# Fitting a nanobody to an acyl carrier protein

The site on this acyl carrier protein from Spirochaetota is a largely helical surface where isoleucine and methionine lie beside serines and acidic side chains. A binder has to cover the greasy groups without stranding the polar ones. All judgments of binding here come from computed structures, and nothing has been measured.

Target: MSEKNSDTFEKVKEIISQVLRDDLDIKYESHLQEDLGAESIDIMSLLIEFEDQFGKEIPDEDIPKLLTVGNIVQYIDANLKD

Starting nanobody: QVQLQESGGGLVQAGGSLRLSCAASGSISRIIVTGWYRQAPGKQRELLASIDFLGSTEYADSVKDRFTISRDNAKNTVYLQINSLKPEDTAVYYCNSEKLIRPHPIKSYWGQGTQVTVSS

The predicted pose of the binder on its target:
């Protein structure tokens, strides 16, 4: 099973496109700030949207760990899906 | 609710230094950014420095050589070190935190302020 082609990865790409811009080339290894141009408020808004979509809260201490698309996908699969 | 309490102000001679503290308590999750502002009598409040949840800092050009913002996450406290103080730095200094809260995406919280008075 490739995480680069998972249902979670596709949903994460969709959410990032909705919050940032719909013309981004979003890759599994993409960094939200360095590659996708997210500001700190965008990152927090994305994480709130992930909580809404997946129904669980993300602790503040985990947020700095979630700066790449891949980190987000892995976090969601491990912590936000029941 | 976020509660912000400033401290560390006082009377100081020109050329001196102070460290201001902004202690946060209450529901402090999801704070995006904390900033230090000042307001002198008859002037508009101005942003001096800010630090975001990732540790990135920004400074007003007028103070970037003399002021340093920092954060101690264990104490939930943001500091402003203010050096080489001048009489024109006399003002009330305020801290402000912005927090994401559903359904309203951003809410702003202010402390009560701490007076800094610089004598010549």
């Amino acid at each position: 099973m490739s995480e680069k082609n998972s249902d979670t990865f596709e949903k994460v790409k969709e959410i990032i496109s909705q919050v940032l811009r719909d013309d981004l080339d979003i890759k599994y290894e993409s960094h939200l700030q360095e590659d996708l141009g997210a500001e700190s408020i965008d990152i927090m808004s994305l994480l709130i949207e992930f909580e809404d979509q997946f129904g669980k809260e993300i602790p503040d201490e985990d947020i700095p760990k979630l700066l790449t698309v891949g980190n987000i996908v892995q976090y969601i699969d491990a912590n936000l899906k029941d | 609710q976020v509660q912000l309490q400033e401290s560390g102000g006082g009377l100081v001679q020109a050329g001196g230094s102070l460290r201001l503290s902004c202690a946060a308590s209450g529901s402090i999750s999801r704070i995006i950014v904390t900033g230090w502002y000042r307001q002198a009598p008859g002037k508009q409040r101005e942003l001096l420095a800010s630090i975001d949840f990732l540790g990135s800092t920004e400074y007003a050009d007028s103070v970037k050589d003399r002021f340093t913002i920092s954060r101690d996450n264990a104490k939930n406290t943001v500091y402003l070190q203010i050096n080489s103080l001048k009489p024109e730095d006399t003002a009330v200094y305020y801290c402000n935190s912005e927090k994401l809260i559903r359904p309203h995406p951003i809410k702003s919280y202010w402390g009560q302020g701490t007076q800094v008075t610089v004598s010549s």

Numbering runs sequentially along each chain, not by an antibody scheme. Changed residues always belong to the nanobody, and their contacts to the target.

## 1. Positions 52 and 102

The first mutant has tyrosine in place of Asp52, which grazes target Ser40, and serine in place of Arg102, which lies against Ile48 and pairs with the target's own Asp52. It ranks far lower than the start. No reliable pose emerges; the missing salt bridge or the added bulk could be responsible.

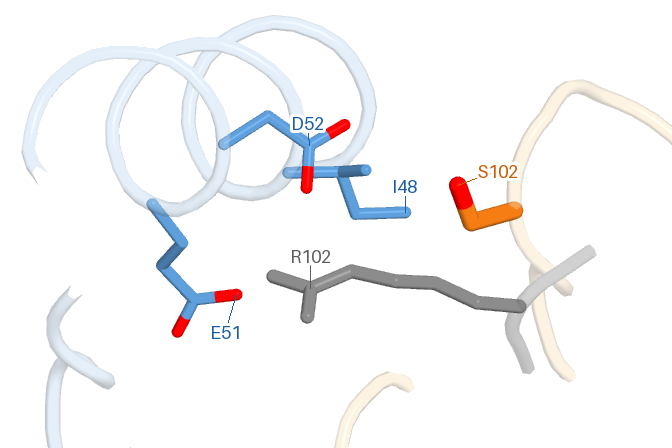
Serine in place of Arg102 near target Ile48, Glu51 and Asp52, with the old side chain gray, the new orange and the target blue. Only one of the repeated predictions is pictured each time, with dashes for its possible hydrogen bonds; the text goes by what most predictions agree on, which may be fewer bonds.

## 2. Positions 53 and 54

In CDR2, leucine goes in place of Phe53, which rests on target Ser40, Ile43, Met44 and Ile63, and serine in place of Leu54, which skims Gln33, Ile43 and Pro64. The predicted loss is large. The model cannot place the complex, perhaps because both changes remove hydrophobic surface.

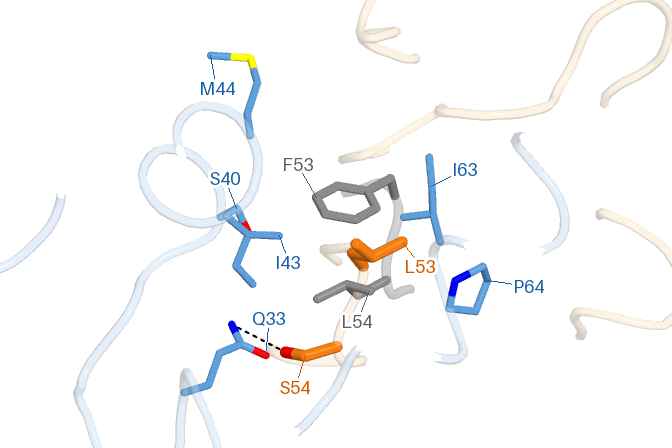
Leucine 53 and serine 54 near target Ile43, Met44 and Ile63.

## 3. Position 100

Asparagine in place of Leu100 alters a CDR3 residue lying on target Met44 and Ile48. Binding is predicted to be weaker. There is no dependable pose, and a short polar side chain may cover these residues poorly.

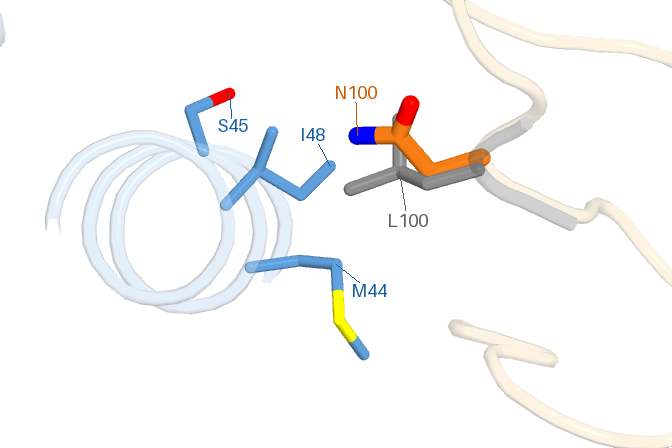
Asparagine in place of Leu100 beside target Met44, Ser45 and Ile48.

## 4. Positions 30 and 101

This mutant has histidine in place of Arg30 and threonine in place of Ile101. The CDR1 arginine touches target Met44, forms salt bridges with Glu51 and Asp60, and hydrogen-bonds to the Ile58 backbone; Ile101 has no lasting contact. The pair ranks higher and becomes the best design so far.

His30 sits on Met44 and Ile48 and hydrogen-bonds to Glu51, while Leu100 picks up target Ser45. A compact ring with a polar edge plausibly suits this boundary, although Thr101, still out of contact, may contribute indirectly.

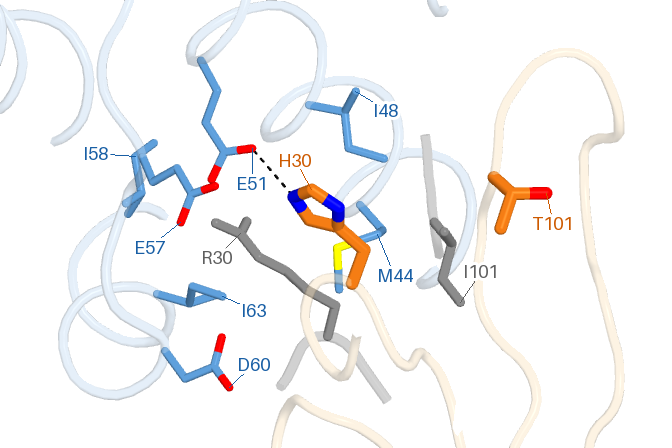
Histidine 30 and threonine 101, with target Met44, Ile48, Glu51 and Asp60.

## 5. Positions 52 and 53

Next come glutamate in place of Asp52, now hydrogen-bonded to target Ser40, and tryptophan in place of Phe53, on the Ile43, Met44 and Ile63 patch. This mutant is less likely to bind, by the model. Trp53 reaches Leu67 but leaves Ser40, and Glu52 only brushes that serine. The nanobody's Leu54 gains contacts, yet His30 loses its bond to Glu51, suggesting that the larger residues shift the fit.

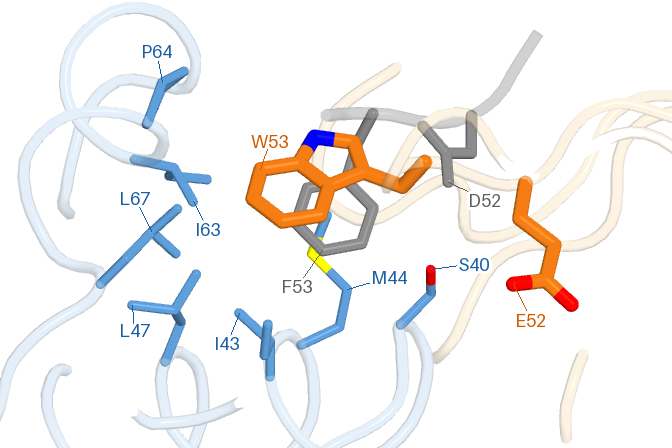
Glutamate 52 and tryptophan 53 near target Ser40, Ile43, Met44 and Leu67.

## 6. Positions 30, 32 and 106

Methionine in place of His30, the partner of target Glu51, comes with tryptophan in place of both Ile32, on Ile41 and Met44, and Ile106, on Ile41. The mutant is predicted to bind much more weakly. These positions keep their hydrophobic partners, but methionine cannot supply the hydrogen bond, and the tryptophans may crowd Ile41.

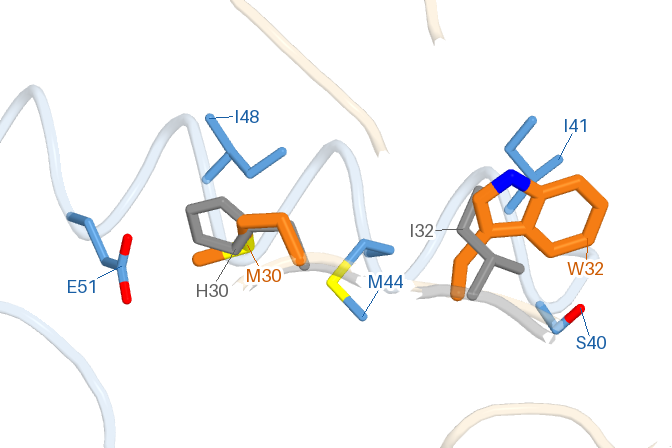
Methionine 30 and tryptophan 32 near target Ile41, Met44, Ile48 and Glu51.

## 7. Position 106

Methionine in place of Ile106 changes a residue resting on target Ile41. The ranking hardly moves, so isoleucine stays. Methionine makes the same contact, apparently serving equally well as a greasy cover.

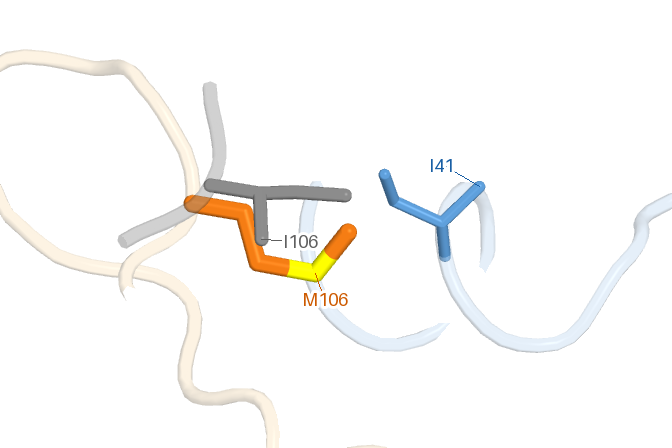
Methionine in place of Ile106 beside target Ile41.

## 8. Position 105

Here valine goes in place of Pro105, which has no steady hold on the target. The result is a predicted gain, and this becomes the best design so far. Val105 makes no lasting contact either, but its neighbors do: Pro103 settles on target Ser45 and Ile48, and His104 on Ile41, while Arg102 loses its salt bridge. Removing proline's backbone constraint probably lets CDR3 rearrange.

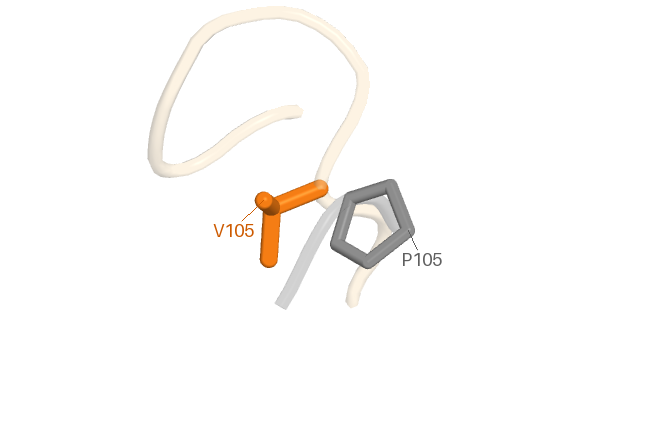
Valine in place of Pro105, with no target residue close enough to draw.

## 9. Position 30

Serine in place of His30 removes the ring that touches target Met44 and Ile48 and bonds to Glu51. The mutant ranks far lower. No convincing pose remains; serine is presumably too short to provide the packing and polar contact that histidine and arginine both offer.

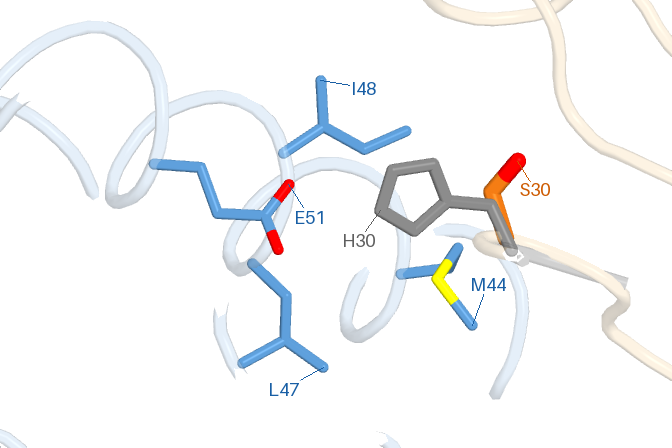
Serine in place of His30 near target Met44, Ile48 and Glu51.

## 10. Positions 53 and 54

Glutamine goes in place of Phe53, on the target's Ile43 and Ile63 patch, and aspartate in place of Leu54, at its rim. Binding becomes much less likely, by the model. The complex has no settled arrangement, consistent with the cost of putting polar groups against hydrocarbon.

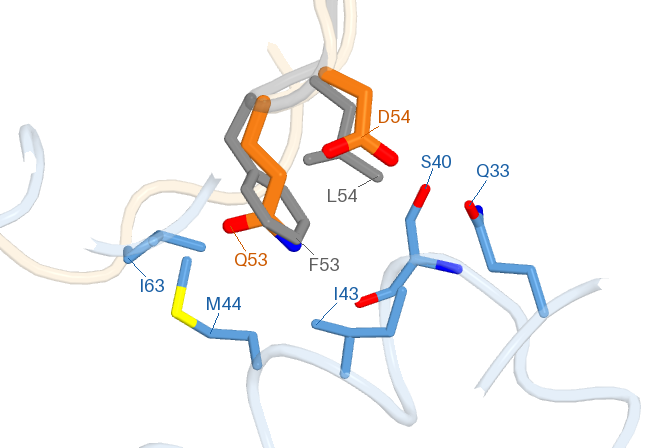
Glutamine 53 and aspartate 54, laid onto the earlier design's pose, near target Ile43, Met44 and Ile63.

## 11. Positions 100 and 102

This mutant carries isoleucine in place of Leu100, which now spans target Ile41, Met44, Ser45 and Ile48, and leucine in place of Arg102, which only grazes Ile48. It is predicted to bind more weakly. Ile100 retains just Met44 and Ile48, Leu102 still only grazes, and the nanobody's Pro103 and His104 come off Ser45. Branching near the backbone may seat position 100 less well.

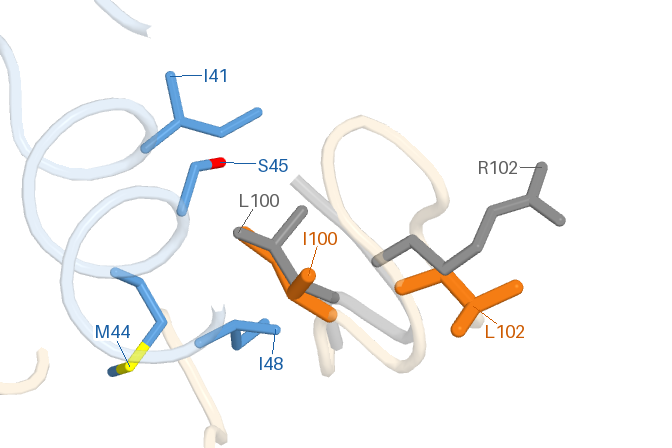
Isoleucine 100 and leucine 102 near target Ile41, Met44, Ser45 and Ile48.

## 12. Positions 32, 53 and 54

Threonine in place of Ile32, on target Ile41 and Met44, accompanies proline in place of Phe53, on the neighboring patch, and isoleucine in place of the lightly engaged Leu54. A large predicted loss follows. No pose can be trusted; reduced cover over Met44 or a distorted CDR2 could explain it.

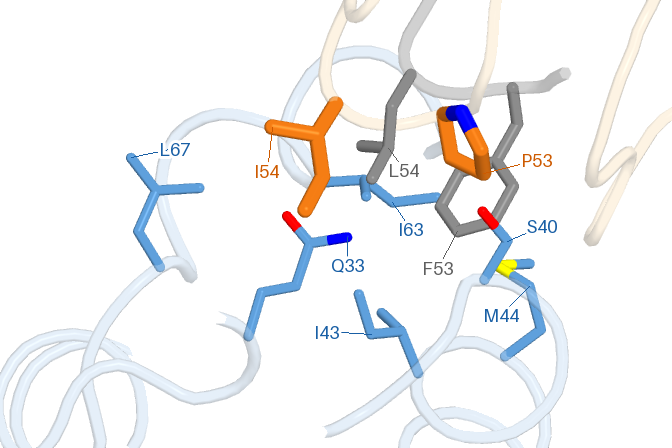
Proline 53 and isoleucine 54 near target Ile43, Met44 and Ile63.

## 13. Positions 53 and 100

Leucine in place of Phe53 and phenylalanine in place of Leu100 swap two residues that both touch target Met44. The mutant ranks far lower. It has no credible pose despite unchanged composition, suggesting that shape matters at one or both positions.

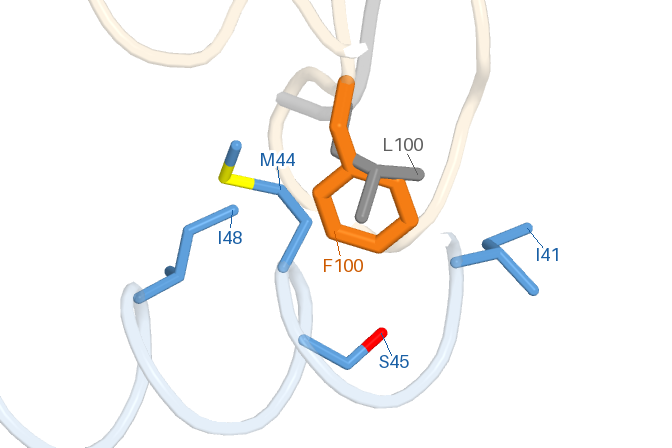
Phenylalanine in place of Leu100 near target Ile41, Met44 and Ile48.

## 14. Position 106

Methionine in place of Ile106, still on target Ile41, is now tried with Val105 next door. Predicted binding is essentially unchanged, and isoleucine is kept. The contact persists, so this tolerance seems to survive the loop's rearrangement.

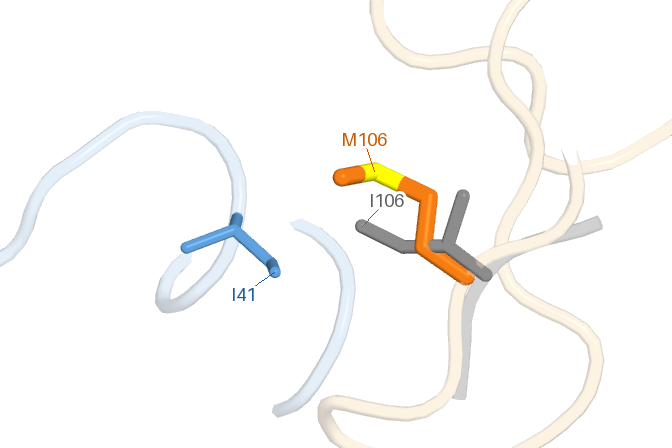
Methionine in place of Ile106 against target Ile41.

## 15. Position 53

Methionine goes in place of Phe53, which covers target Ser40, Ile43, Met44 and Ile63. The two rank about level, and phenylalanine stays. Met53 reaches the same residues, so aromaticity looks dispensable if a hydrophobic side chain can follow the patch's contour.

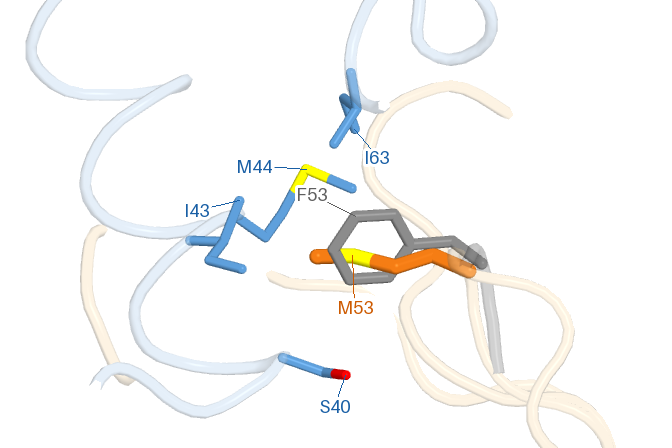
Methionine in place of Phe53 with target Ser40, Ile43, Met44 and Ile63.

## 16. Positions 100 and 102

Glutamate in place of Leu100, which stretches from target Ile41 to Ile48, is paired with asparagine in place of Arg102, loosely against Ile48. The model sees neither gain nor loss, and neither change is kept. Asn102 remains marginal. Glu100 leaves Ile48 but lies along Ile41 and Met44, hydrogen-bonding to the side chain and backbone of Ser45. Those bonds may repay the lost packing, something the shorter asparagine tried at 100 perhaps cannot manage.

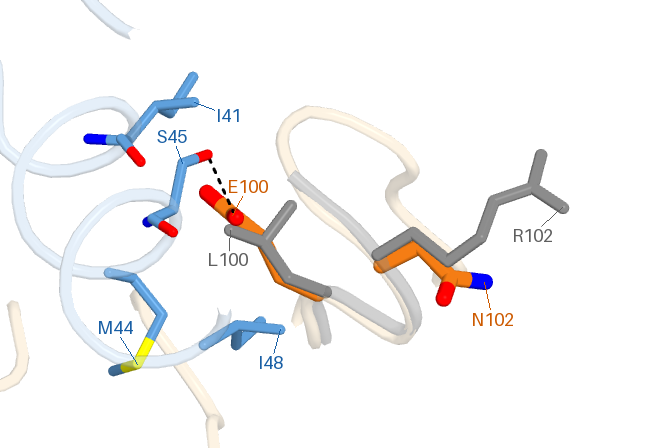
Glutamate 100 and asparagine 102 near target Ile41, Met44, Ser45 and Ile48.

## 17. Positions 32, 103 and 107

Valine in place of Ile32, on target Ile41 and Met44, joins serine in place of Pro103, on Ser45 and Ile48, and glutamate in place of Lys107, which has no steady contact. This mutant is predicted to bind more tightly and becomes the best design so far.

Val32 keeps its partners, while Ser103 and Glu107 have none that persist. Arg102 now forms salt bridges with target Glu51 and Asp52, and His104 trades Ile41 and its hydrogen bonds to Asp42 and Ser45 for packing on Ile48. Losing another proline may let the loop present its arginine better, though no change is tested alone.

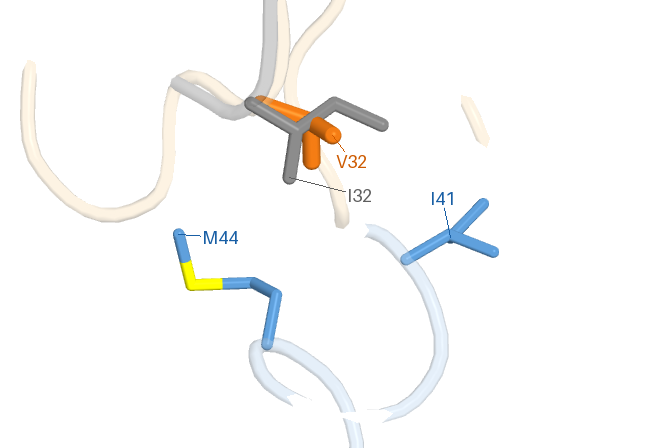
Valine in place of Ile32 beside target Ile41 and Met44.

## 18. Positions 52, 53 and 104

Tyrosine goes in place of Asp52, bonded to target Ser40; leucine in place of Phe53, on the adjoining hydrophobic patch; and threonine in place of His104, on Ser45 and Ile48. The predicted loss is large. No reliable pose survives, as with every mutant containing Tyr52 or Leu53, but neither appears alone, so the cause remains open.

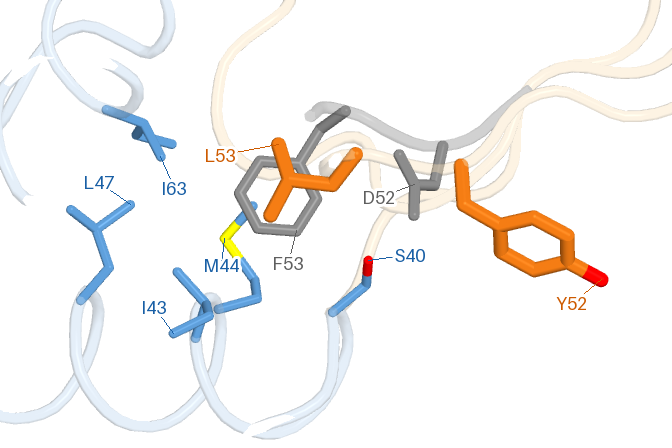
Tyrosine 52 and leucine 53 near target Ser40, Ile43, Met44 and Ile63.

## What this target wants

The best overall is mutant 17, carrying His30, Val32, Thr101, Ser103, Val105 and Glu107. It ranks far higher than the start, with a moderately confident predicted interface.

Final nanobody: QVQLQESGGGLVQAGGSLRLSCAASGSISHIVVTGWYRQAPGKQRELLASIDFLGSTEYADSVKDRFTISRDNAKNTVYLQINSLKPEDTAVYYCNSEKLTRSHVIESYWGQGTQVTVSS

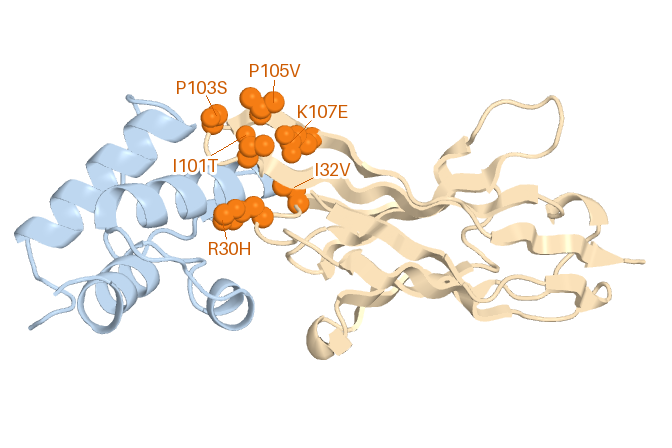
The final complex, target pale blue and nanobody pale orange, with side chains that differ from the start as orange spheres.

The predictions favor surrounding target Met44 with nanobody positions 30, 32, 53 and 100. Position 53 suits phenylalanine or methionine, while 32 and 106 suit moderate hydrophobic side chains over Ile41. Position 100 takes leucine, or glutamate bonding to Ser45, seen only alongside Asn102.

At the polar margins, the model favors His30 packing while bonding to target Glu51, and the nanobody's Asp52 bonding to Ser40. A CDR3 without prolines at 103 and 105 lays His104 on Ser45 and Ile48 and brings Arg102 to the target's Glu51 and Asp52.

The clearest things to avoid are serine at 30 and asparagine at 100. On the evidence of combined changes only, the predictions also disfavor larger residues at 52, tryptophans around Ile41, and leucine, glutamine, proline or tryptophan at 53.